Client: The target is a DUF2911 domain-containing protein from Chitinophagaceae.

Target sequence: MKFLIGFALIFGLISCNEHKSQSPPRPTLVPKDSNLVKKDTANPYAPLDISPMDMSYFPVNYPIEKMSGKAAKLPVARVIYSRPHRQGRRIFGALLKYGEPWRLGANEATEIEFFQPVTIQNKKVPKGKYVMYCIPQQDNWQIVLNKNLNTWGLKTEPKYDAFKFEIPIQITNDPIEYFSMVFQKTDKGADLVMAWDTVLARLPIQF

Starting minibinder: MLTEKEKQVAFQAEDYYDSMKRYQKRYLEEEGGDEEIVKKIKKRLKRIVKEVLKNPKKFEGMSYKELIRYIFENI

Co-folded model of the target and the binder:
Amino acid sequence: MKFLIGFALIFGLISCNEHKSQSPPRPTLVPKDSNLVKKDTANPYAPLDISPMDMSYFPVNYPIEKMSGKAAKLPVARVIYSRPHRQGRRIFGALLKYGEPWRLGANEATEIEFFQPVTIQNKKVPKGKYVMYCIPQQDNWQIVLNKNLNTWGLKTEPKYDAFKFEIPIQITNDPIEYFSMVFQKTDKGADLVMAWDTVLARLPIQF
Amino acid sequence: MLTEKEKQVAFQAEDYYDSMKRYQKRYLEEEGGDEEIVKKIKKRLKRIVKEVLKNPKKFEGMSYKELIRYIFENI
């Protein structure tokens, strides 16, 4: 492990008129405490092609409550995923082809766990663990929940349902270097917010 | 001398340790948190991460998803 280096010096550039948020479709739903989102910069100590892992919970304070020994309740949801980085590539419509499955990450299957039943787009989703993957399209994503952990596949037993949800995307101005997932509280439960490159998608979850 | 797989296990454990600082920071700065609780959390997290770093080979049979779940759940 070689490169444990901090940097001190920043240029203040006079970059005129860079402001101008164009017509962003909606306010971003990233949690107000941006400290809960892993840094979106390339890690200078990570070898290329290593995707760091991350976990996100709802409630967003569950990790600190657990670590302090004060978790009174189970969380509602957890997603575990890898965070591939962009490295100057165009992602959606290029690296990831529209209409082809993407594991919402790299290398390992993305897992979402619900510790209680939830409702997504008027469908009841039982508690339990699911492999979660995505079929990106130009203007929406299809989010798929699959019960077959450790096997990439859409079906296990006919009596166990896979769930599919179509969600719209938003285009962001600044590309996001590492794929990120966070939960954001809503009046009806939480949104799972997913973002990479210039694409942001939101899966509303009720409970 | 660590193999490439052992280096990746060590990387994942160290990266996860650093990522958990965000919850400690929020607790202290935004929730009126107790510094003694944060010290306790840091000590417990460091202990489990150090276990992984001392012998990454022991953890090579885990997926990285299993590894970070293991670290979190054993704090």

Consultant: All structures and outcomes here are computed predictions, and none has been confirmed by experiment.

Client: The first step is Y27V, at a binder tyrosine resting against target I64. What happens?

Consultant: It is predicted to diminish binding sharply. Valine touches target V60, N61 and I64, but the binder shifts and its Q8, F11 and Q12 lose contacts. The larger ring may help position helix 1.

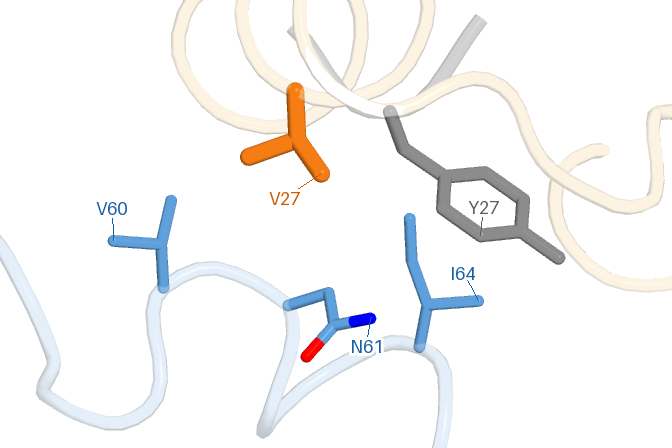
Y27V beside target V60, N61 and I64, with the old side chain gray, the new one orange and target residues blue. In every panel, a dashed line is a polar contact in that particular model; the discussion ignores those that don't recur across predictions.

Client: What about Q24Y, where the glutamine only grazes target I64?

Consultant: The modelled interface improves, making this the reference, the design later steps build on. Tyrosine lies against target I64 and M67, probably covering that nonpolar patch better than glutamine. Binder Y23 also gains hydrogen bonds to the target backbone.

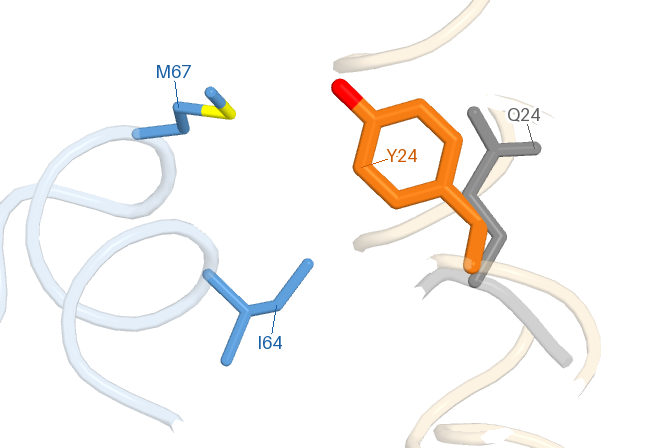
Q24Y with target I64 and M67.

Client: Next come E4I and F72M. Binder E4 has no stable contact, while F72 sits among target M55, Y57, P63, K66 and M67.

Consultant: Together they are expected to reduce affinity greatly. Methionine retains only target M55 and P63, suggesting it fills this site less well than a broad ring, though E4I may contribute.

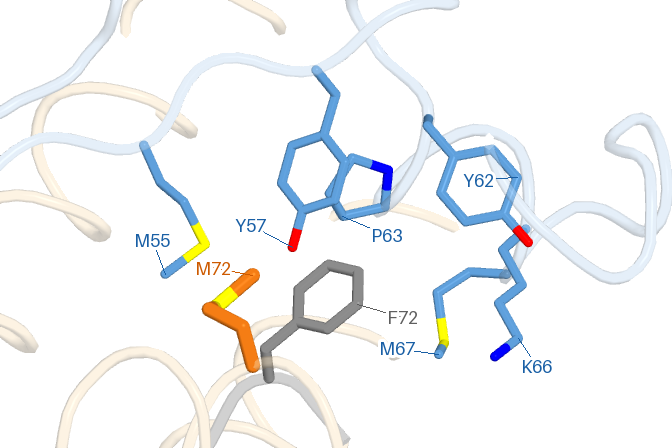
F72M among target M55, Y57, P63, K66 and M67.

Client: And E14G with R44K? Binder E14 has no steady partner, and R44 hydrogen-bonds to the backbone of target M67.

Consultant: The modelled interface deteriorates. Lysine merely brushes that methionine, and the bond is gone. Its shorter reach could be responsible, as could glycine's tendency to loosen helices.

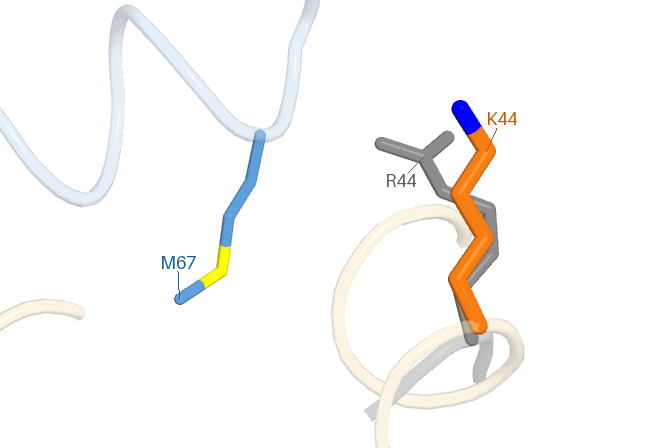
R44K next to target M67.

Client: How do R26Q and E73K fare? Binder R26 skims target L9, and E73 skims target K66.

Consultant: This pair is predicted to diminish binding substantially. Glutamine hardly reaches target V60 and N61, and lysine finds no lasting partner. A positive charge near target K66 may be unwelcome, but such faint contacts explain little.

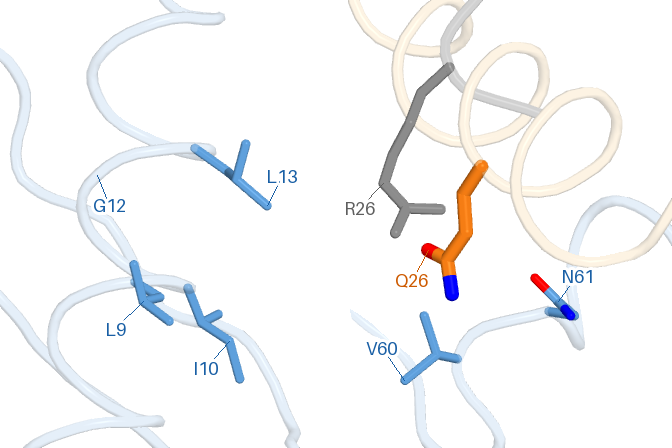
R26Q with target L9, V60 and N61.

Client: Y64N changes a helix 4 residue that leans on target M53 and E108 and bonds to the latter through its backbone.

Consultant: That change is expected to enhance affinity, and it joins Q24Y in the reference. Asparagine keeps the M53 contact and the backbone bond, while binder K65 now reaches target E111. Perhaps the smaller side chain lets the helix settle better.

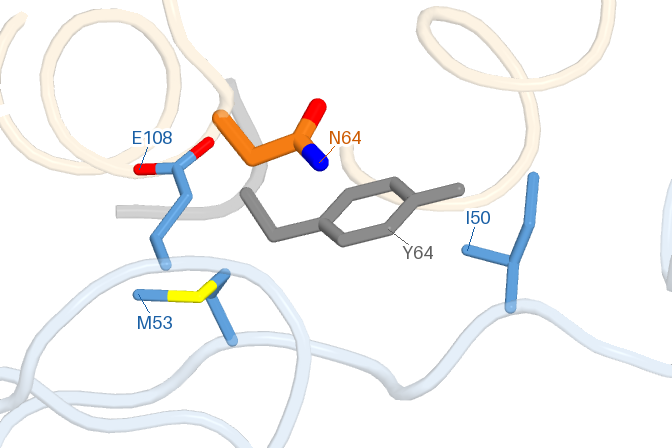
Y64N near target I50, M53 and E108.

Client: What does E31F do? The glutamate hydrogen-bonds to target N61.

Consultant: The modelled interface deteriorates badly. Phenylalanine meets target V60 and N61 but cannot form that bond, so this spot seems to need a suitable polar partner.

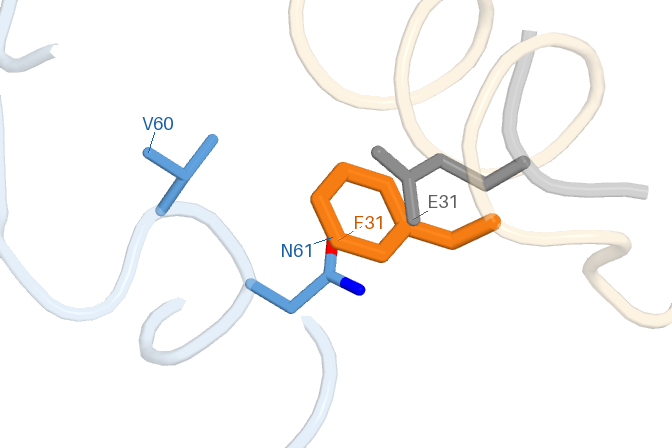
E31F beside target V60 and N61.

Client: Then R22Y with E73Y? Binder R22 hydrogen-bonds to target N35 and lies near the like charge of target R83. Binder E73 now has a salt bridge to target K66.

Consultant: They are expected to reduce affinity markedly. Binder Y22 scarcely meets target V60, while Y73 contacts target K66 and hydrogen-bonds to target R78. These apparently fail to replace the original polar links, though neither change is isolated.

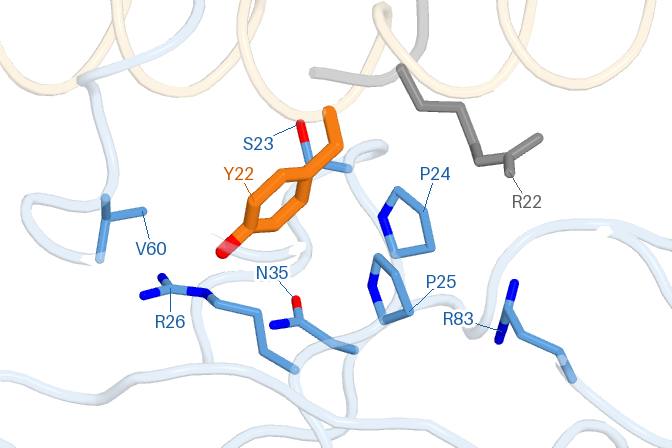
R22Y with target N35, V60 and R83.

Client: Consider E31N with F72H. Binder E31 bonds to target N61, and F72 occupies the site running from target M55 to M67.

Consultant: Here the modelled interface deteriorates severely. Asparagine, polar but shorter, loses the N61 bond. Histidine keeps target M55, Y57 and P63 and hydrogen-bonds to Y57, yet lets go of K66 and M67. Lost reach at either position could matter.

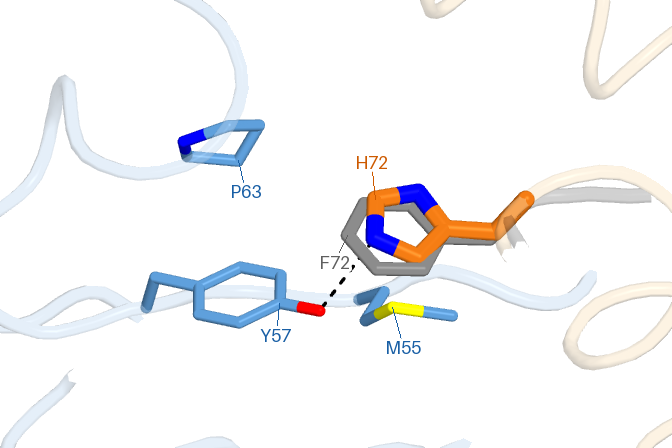
F72H against target M55, Y57 and P63.

Client: What of A10E and R22E? Binder A10 touches target Y45, and R22 still bonds to target N35 near R83.

Consultant: The combination is predicted to diminish binding steeply. Neither glutamate holds a contact, so reversing the charge earns no salt bridge to target R83. Losing either original contact may be the cost.

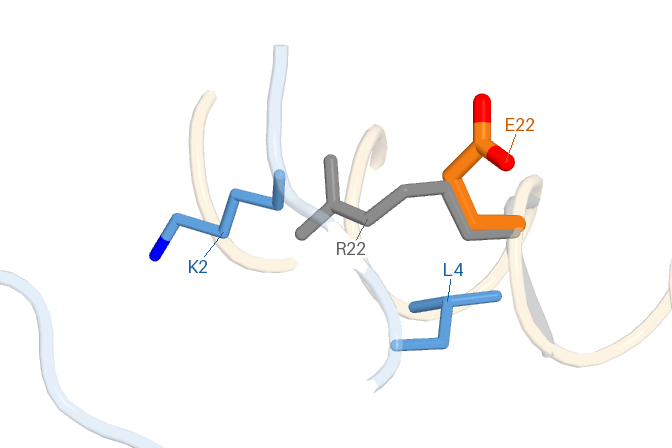
R22E with target K2 and L4.

Client: Next are Y27I and I41W. Both binder residues touch target I64, and I41 also meets target M67 and S68.

Consultant: This step is expected to reduce affinity considerably. Isoleucine contacts target N61 and I64, and tryptophan contacts target I64, K66 and M67. Binder M20 and Y24 both lose target M67, which hints at crowding, although removing the Y27 ring may also hurt.

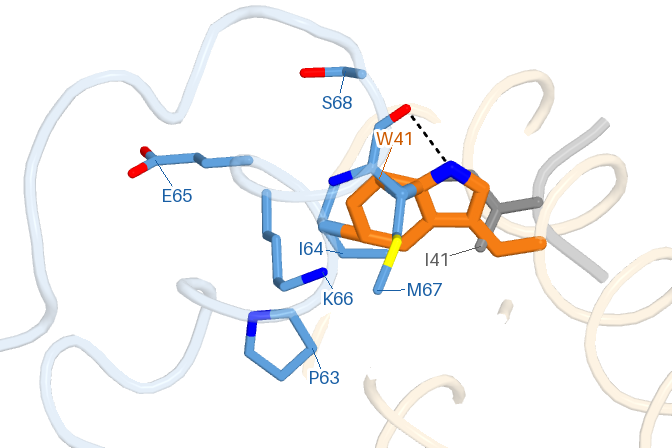
I41W alongside target I64, K66, M67 and S68.

Client: And D15N with R69L? Binder D15 rests on target P52. Binder R69 forms a salt bridge with target E111, close to positively charged target R78 and K129.

Consultant: The pair is predicted to boost binding, and both enter the reference. Asparagine keeps target P52, leucine nestles against target M55 and I80, and binder Y16 regains target M55. Trading charge repulsion for nonpolar contact plausibly outweighs the lost salt bridge, but D15N may share the credit.

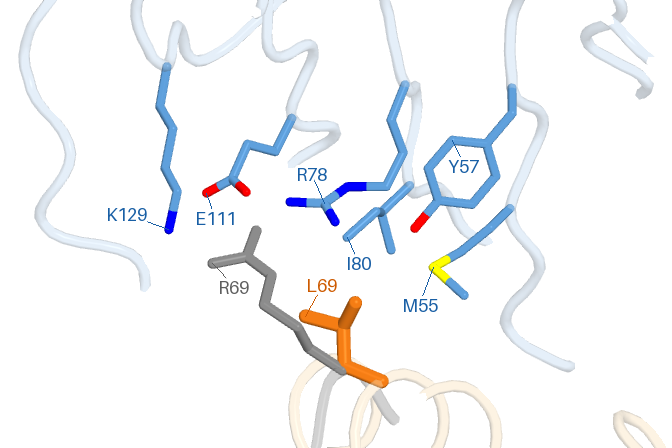
R69L among target M55, R78, I80, E111 and K129.

Client: What follows from D18K, at a binder residue with no regular target contact?

Consultant: Predicted binding is essentially unchanged, and the reference keeps D18. Lysine finds no partner either, which probably explains the indifference to charge.

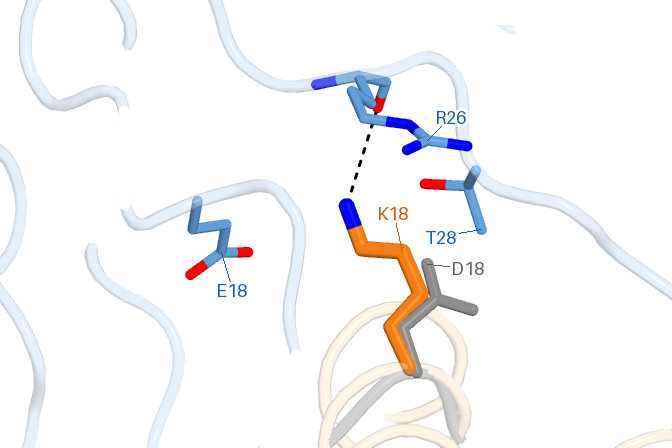
D18K with target E18, R26 and T28.

Client: How about M20F with N64H? Binder M20 touches target M67. Binder N64 touches target M53 and E108, now bonding to E108 through both side chain and backbone.

Consultant: The modelled interface holds roughly level, so the reference stays. Phenylalanine moves to target P63, and histidine keeps only the backbone bond. New contacts, including a salt bridge from binder R22 to target D54, may offset the losses.

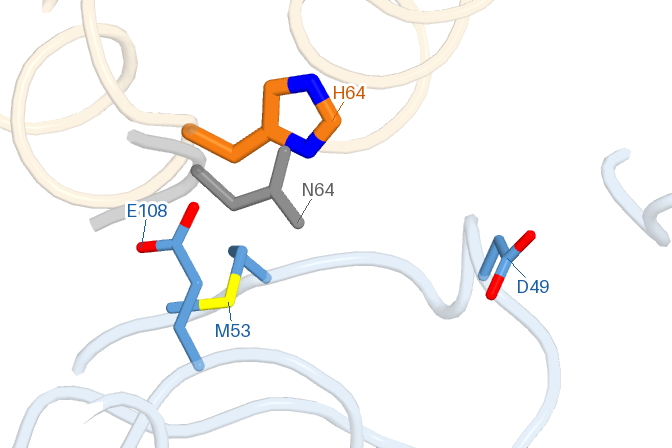
N64H near target D49, M53 and E108.

Client: And I75W, where the binder's terminal isoleucine lies against target M67?

Consultant: It is expected to reduce affinity. Tryptophan still touches that methionine, but binder S19 and Y23 lose hydrogen bonds as other contacts form. Accommodating the bulkier ring may displace helix 1.

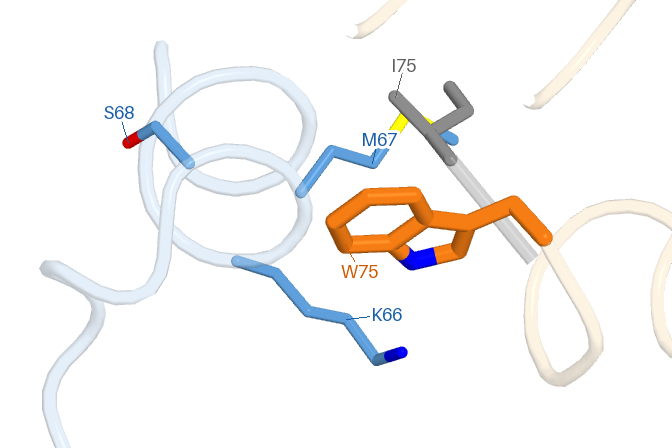
I75W beside target K66, M67 and S68.

Client: Which design comes out best overall?

Consultant: The one carrying D15N, Q24Y, Y64N and R69L. Together they are predicted to boost binding greatly over the start, with a confidently modelled interface.

Its sequence: MLTEKEKQVAFQAENYYDSMKRYYKRYLEEEGGDEEIVKKIKKRLKRIVKEVLKNPKKFEGMSNKELILYIFENI

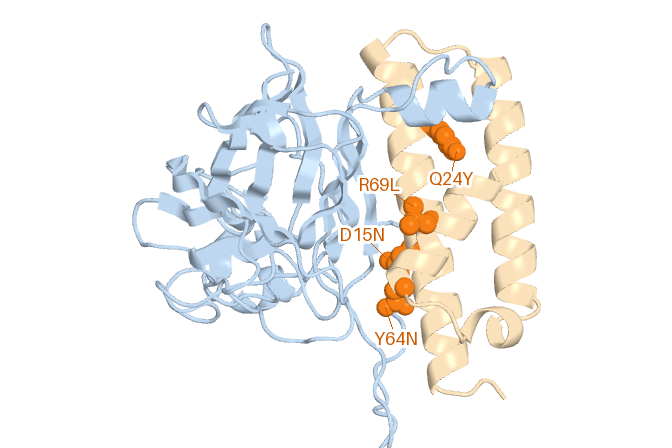
The final complex, with the target pale blue, the binder pale orange and side chains that differ from the start as orange spheres.

Client: So what does this target want from a binder?

Consultant: The predictions favor nonpolar cover over target M55, P63, I64, M67 and I80. The binder supplies it with aromatic Y23, Y24, Y27 and F72, and aliphatic I41, I68, L69 and I75.

Around that patch, they favor polar groups that reach their partners: binder E31 to target N61, binder E73 to target K66, and binder Q12 and R44 to the target backbone. Binder position 64 does better with asparagine than tyrosine, keeping its backbone bond to target E108.

On the binder, they argue against valine at 27, phenylalanine at 31 and tryptophan at 75. More tentatively, since those changes come in pairs, they discourage replacing R22 or F72, enlarging I41, or leaving a positive charge at 69 beside target R78 and K129.